# Fitting a nanobody to the helices of an ArsR regulator

A protein surface that mixes oily side chains with small polar ones poses an awkward problem. A binder gains by covering the oily parts, but any polar group it buries loses its water and needs a new partner. Here a nanobody meets that problem on an ArsR family transcriptional regulator from Pseudomonadota. All structures and binding effects below are a prediction model's educated guesses, and none has been measured.

The target sequence is: MKNIENLYKSASKAETKLKSLANSNRLMLLCLLQDAPKDVSSLVTASGLSQSVVSQHLAKLKEADVVTADKEGKSIIYKITDPVTLSILSSLYLAYCYPN

The starting nanobody is: QVQLQESGGGLVQAGGSLRLSCAASGSVSKIGYMGWYRQAPGKQRELVAVIWGRNEAYADSVKGRFTISRDNAKNTVYLQMDSLRPEDTAVYYCNALASLKKIKIYWGQGTQVTVSS

Residues are numbered sequentially along each chain, not by an antibody scheme, and the nanobody's binding loops are CDR1, CDR2 and CDR3. Every edit is made to the nanobody, and each design is built from and compared with the best design so far. The starting nanobody cannot be placed on the target with confidence.

## The three binding loops

K30->G removes a CDR1 lysine whose contacts are unknown. Computed binding stays about level, and the edit is set aside. The glycine grazes target L94 and Y98, probably too lightly to matter.

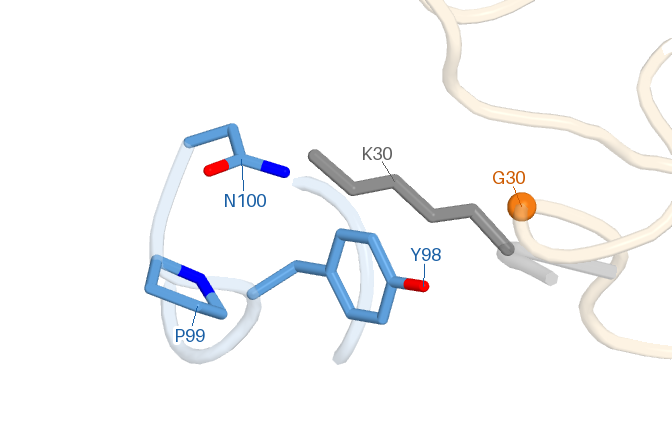
The K30->G edit, with the old side chain in gray, the new residue in orange and target Y98, P99 and N100 in blue. Each close-up shows one of several predicted models, with close polar atoms joined by dashes; a bond that most other predictions lack is treated as absent in the text.

E56->R + L100->Y reverses a charge in CDR2 and adds an aromatic ring to CDR3, at positions with no established partners. Expected affinity hardly moves, so neither edit is kept. The placement remains uncertain, leaving no contacts to interpret.

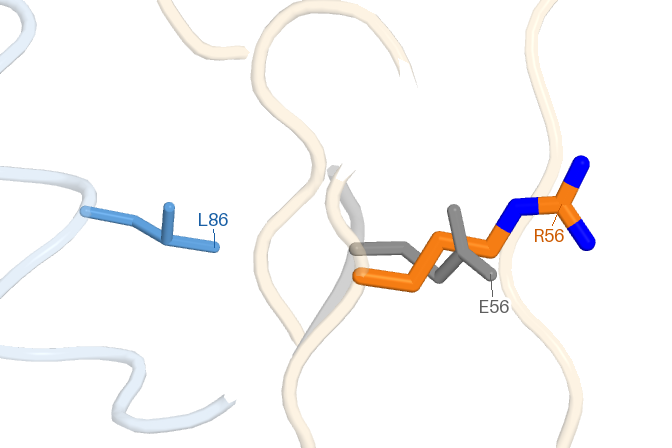
The E56->R edit, shown with target L86.

G53->R gives a long, charged side chain to a CDR2 position whose contacts are also unknown. Computed binding goes up, making this the best design so far. The arginine lightly touches target Q34 and Y93. Its reach may help locate the loop, or replacing glycine may simply make the backbone less floppy.

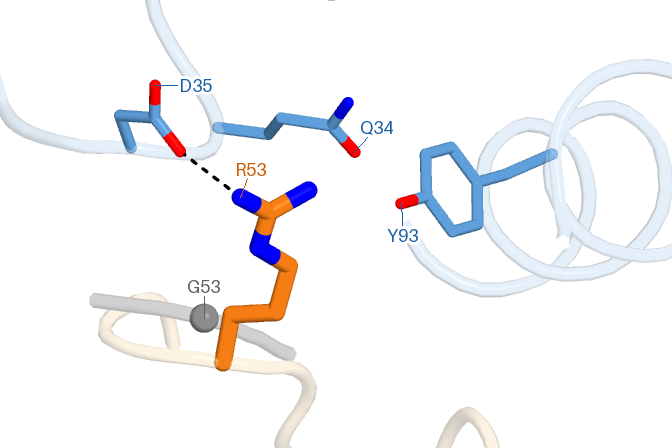
The G53->R edit near target Q34, D35 and Y93.

## Along the target's C-terminal helix

K30->I + Y33->Q changes CDR1 twice. The lysine brushes target L94, while the tyrosine rests against target S87 and S90 and makes a backbone hydrogen bond to the latter. The pair is expected to reduce affinity and is dropped. The nanobody no longer settles into a reliable position. Losing the ring's flat surface is a plausible cause, though the edits are not separated.

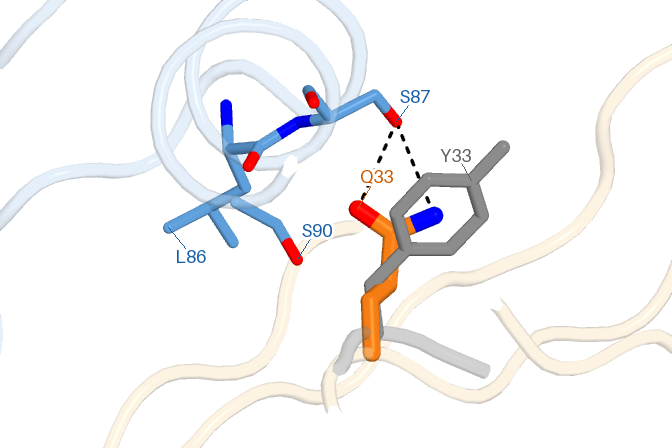
The Y33->Q edit with target L86, S87 and S90.

In A59->S + L97->N, the CDR2 alanine only just reaches target P83, and the CDR3 leucine lies against target S90, S91 and L94. Computed binding rises, and both edits carry forward.

The new serine remains a marginal contact, but the asparagine hydrogen-bonds to both target serines while still touching target L94. An amide of roughly leucine's size can offer those hydroxyls the partner that a hydrocarbon cannot, which may explain the gain. Elsewhere, binder V50 meets target L86 and binder W52 hydrogen-bonds to target S90, while binder N55 stops packing against target Q34.

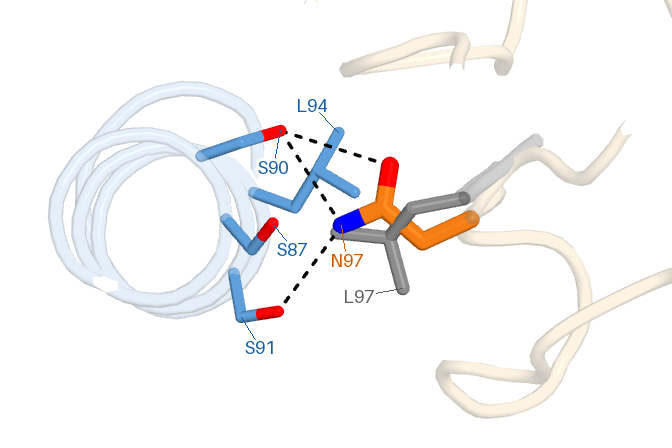
The L97->N edit among target S87, S90, S91 and L94.

I103->R puts a charge in place of the CDR3 isoleucine covering target L94 and A95. Computed binding goes down, so isoleucine stays. The arginine finds no lasting partner, and a new salt bridge from binder R54 to target D35 apparently cannot compensate. This patch seems to need a nonpolar cover.

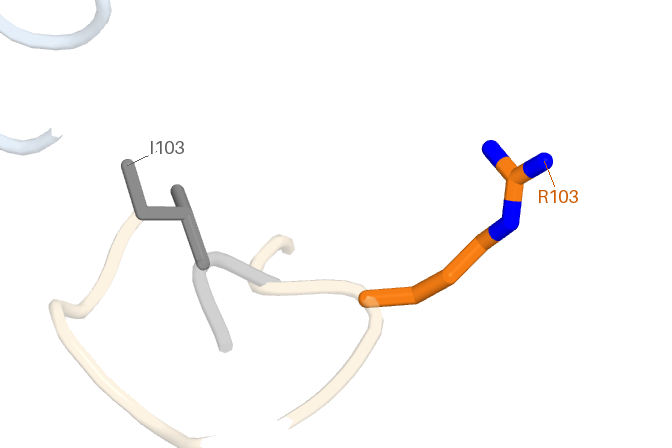
The I103->R edit, with the old binder laid onto the new pose.

## CDR2 and the neighbouring loops

R54->P + N55->D alters adjacent CDR2 residues: an arginine that skims target Q34 and D35, and an asparagine lying on target L86. The edits are expected to reduce affinity sharply and are discarded. No dependable placement emerges. Proline may distort the loop, and aspartate may be unwelcome near a leucine and the acidic target D35.

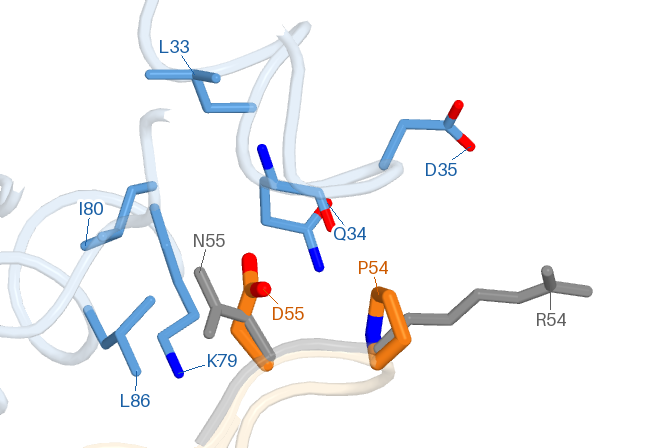
R54->P + N55->D, with target residues including Q34, D35 and L86.

V50->K + W52->V replaces a valine that contacts target P83 and L86 and a tryptophan that spans target Q34, L89, S90 and Y93. Computed binding falls steeply, and both original residues stay. The modelled complex becomes uncertain. Burying a lysine against hydrocarbon could account for this, as could trading a broad ring for a small side chain.

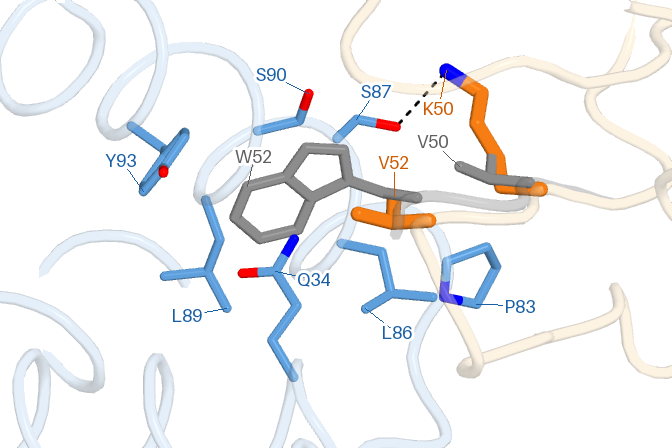
V50->K + W52->V, with target residues including P83, L86, S90 and Y93.

G32->E + I103->D adds acids to CDR1 and CDR3. The glycine sits at the edge of target S90 and L94, and the isoleucine covers target L94 and A95. A large drop in computed binding rules the pair out. There is no trustworthy pose to inspect, but glutamate may crowd the helix, and aspartate, like arginine before it, probably suits the nonpolar patch poorly.

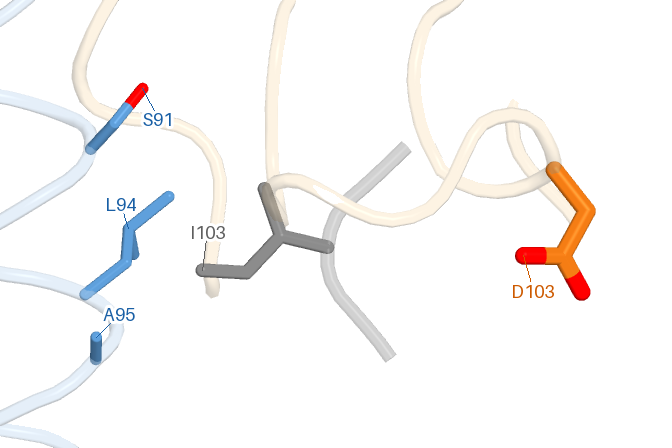
The I103->D variant laid onto the earlier design's pose, with target S91, L94 and A95.

N55->T swaps the asparagine on target L86 for a branched residue with a hydroxyl and a methyl group. This is expected to enhance affinity, and it joins the best design so far.

Threonine keeps the leucine contact and hydrogen-bonds to the backbone of target Q34, so its mixed character seems to fit the spot. Binder R54 now lies against target D35 and forms a salt bridge with it. The gain comes despite losing the hydrogen bond from binder W52 to target S90 and a salt bridge from binder E56 to target K79.

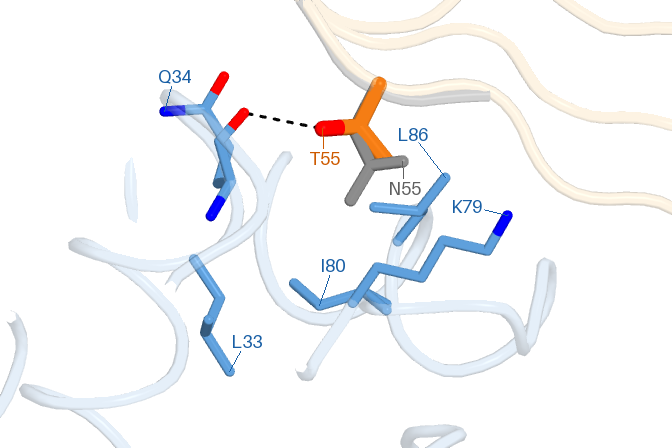
The N55->T edit with target L33, Q34, K79, I80 and L86.

E56->D shortens a CDR2 acid in glancing contact with target I80 and L86. Predicted affinity is essentially unchanged, and glutamate remains. Aspartate makes the same faint contacts, suggesting that the acid's length matters little here.

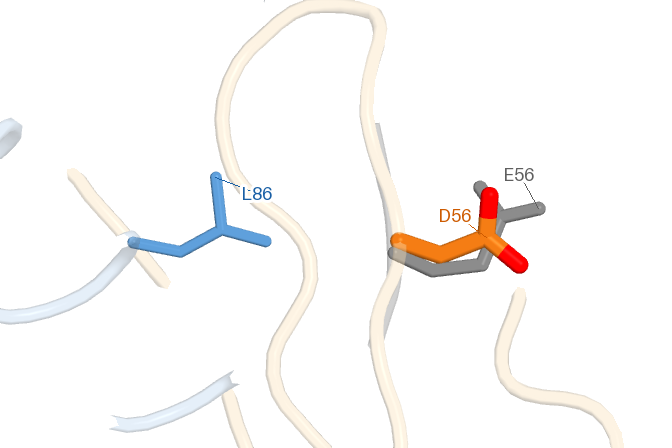
The E56->D edit beside target L86.

## The rim and centre of the interface

S29->D adds a charge at a CDR1 position with no consistent target contact. Computed binding holds steady, so serine stays. The aspartate makes a backbone hydrogen bond to target Y98, and binder K30 leans on the same tyrosine. These contacts with the target's tail may be too exposed to add much.

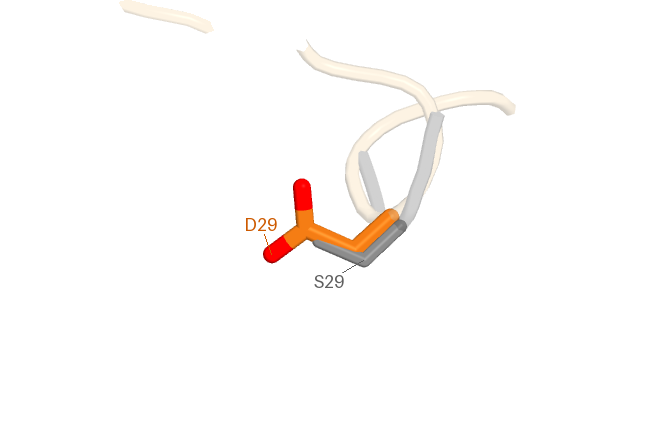
A close-up of the S29->D edit.

K30->V + N97->S replaces the lysine grazing target L94 and the asparagine that touches that leucine and bonds to target S90 and S91. Computed binding declines, and the pair is left behind.

Valine rests on target Y98, but serine merely brushes target S90 and L94, without the hydrogen bonds. Binder R53 also loses its packing against target Y93. A likely reading is that position 97 needs reach as well as polarity, although the valine could contribute to the loss.

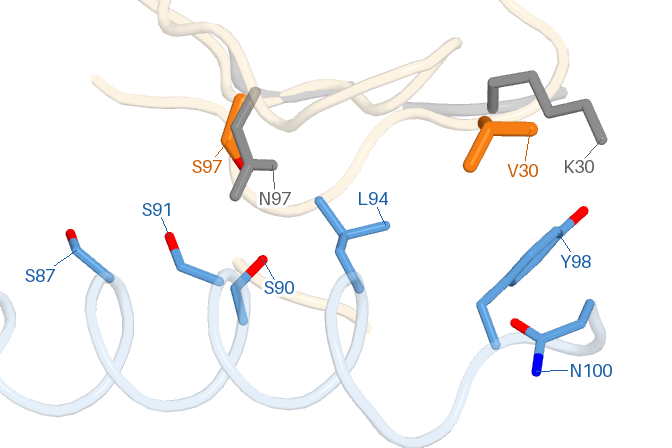
K30->V + N97->S, with target residues including S90, S91, L94 and Y98.

S59->A undoes an earlier edit at the fringe of target P83. Expected affinity is much the same, and the best design so far keeps its serine. Alanine touches the proline just as lightly, which suggests that L97->N supplied the gain when the two edits arrived together.

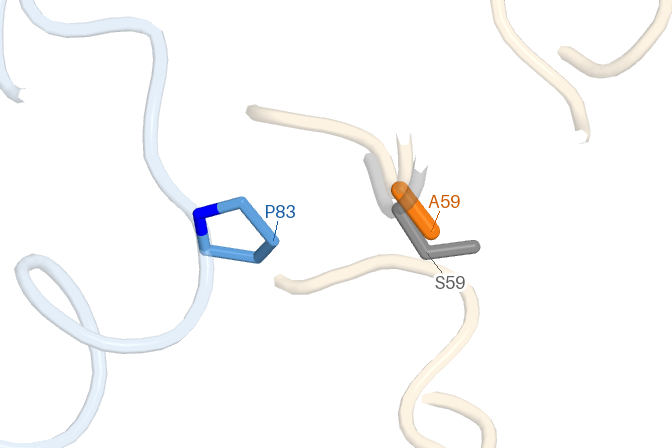
The S59->A edit next to target P83.

R54->G + S99->G removes the arginine paired with target D35 and a CDR3 serine resting on target L94. Together they are expected to reduce affinity, and neither is retained.

The glycines make only faint contacts, the salt bridge disappears, and binder N97 no longer packs against target L94. Binder K30 and L100 both gain contact with target Y98, apparently without making up the difference. Lost contacts and looser loops could both be responsible.

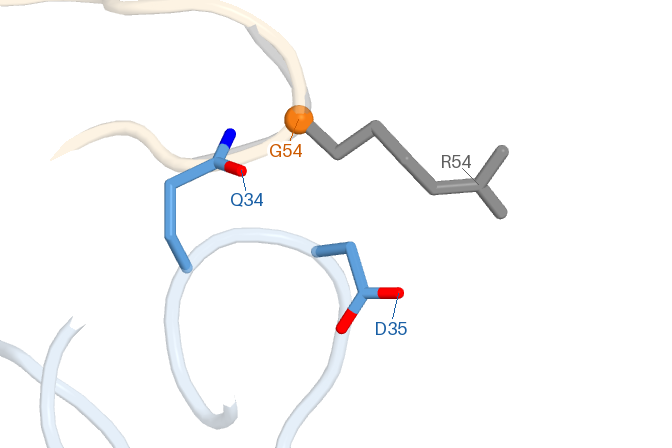
The R54->G edit with target Q34 and D35.

## CDR1 and CDR3 near the target's tail

S29->G trims away the CDR1 serine, which has no regular partner on the target. Computed binding shows no real change, and the edit is not adopted. Glycine finds no partner either. Binder K30 gains contact with target Y98 and binder W52 with target L86, but the side chain at position 29 seems to matter little.

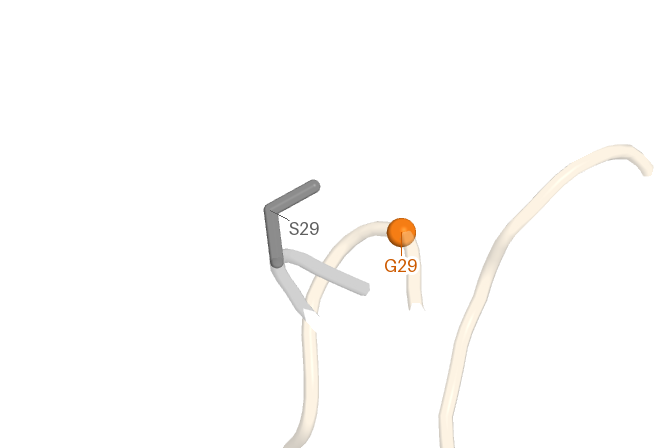
The S29->G edit, with the old binder laid onto the new pose.

K30->R + S99->K changes two residues near target L94, which the lysine skims and the serine presses against. Computed binding goes up, and both edits are kept.

The arginine lies on target Y98. The new lysine packs against target L94 and hydrogen-bonds to its backbone, while binder W52 gains contact with target L86. Lysine may suit the end of a helix, where its carbon chain can cover a leucine and its amine can reach a free carbonyl. Touching target Y98 has not been enough in earlier designs, but neither edit can be credited alone.

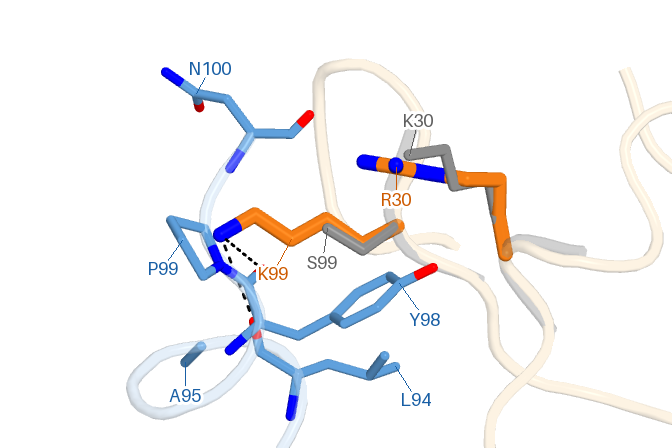
K30->R + S99->K, with target L94, A95, Y98, P99 and N100.

K102->G + I103->V removes a CDR3 lysine with no persistent contact and shortens the isoleucine over target L94 and A95. The pair is expected to enhance affinity and carries forward.

Glycine stays clear of the target, while valine keeps both contacts and adds target S91. Binder R30 hydrogen-bonds to the backbone of target P99, and binder K99 meets target Y98. In exchange, binder W52 loses its packing on target L86, and binder R53 loses hydrogen bonds to target Q34 and Y93. A more flexible turn, a smaller nonpolar side chain or both may let CDR3 sit closer.

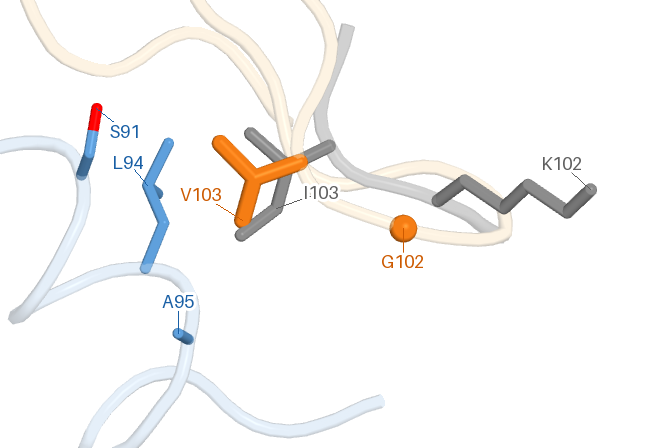
K102->G + I103->V, with target S91, L94 and A95.

## The whole interface

That design is the best overall, with a confidently modelled interface and far better computed binding than the start. It carries K30->R + G53->R + N55->T + A59->S + L97->N + S99->K + K102->G + I103->V.

Its sequence is: QVQLQESGGGLVQAGGSLRLSCAASGSVSRIGYMGWYRQAPGKQRELVAVIWRRTEAYSDSVKGRFTISRDNAKNTVYLQMDSLRPEDTAVYYCNANAKLKGVKIYWGQGTQVTVSS

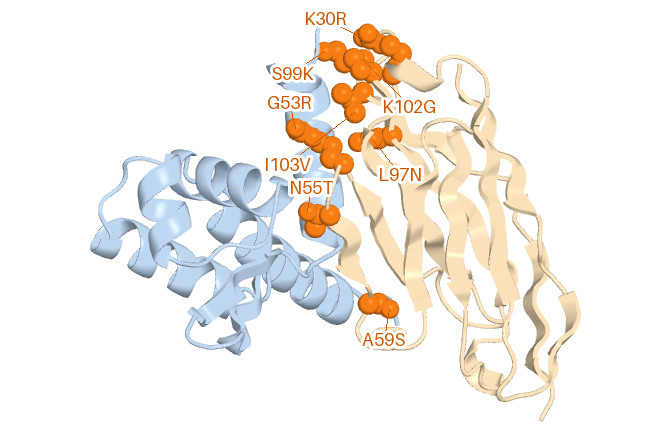
The whole final complex, with the target in pale blue, the binder in pale orange and side chains that differ from the start as orange spheres.

The predictions favor a binder that follows the changing chemistry of the target's C-terminal helix. Binder L47, V50 and A57 provide nonpolar cover around target P83, V84 and L86, and the aromatic binder residues Y33 and W52 lie by target S90. Binder position 97 does best with an amide that reaches target S90 and S91, and position 103 with a compact hydrophobic side chain over target L94 and A95.

At the edges, the predictions favor polar side chains that can also pack. Binder R53, R54 and T55 engage target Q34 and D35, with a positive charge facing the acid. Binder R30 and K99 reach backbone groups where the helix gives way to the tail. Binder positions 29, 56 and 59 tolerate the alternatives tried.

The changes to avoid, several of them seen only in paired edits, are charges at binder positions 50 and 103, acids at 32 and 55, loss of the rings at 33 and 52, a shorter side chain at 97, and proline or glycine at 54.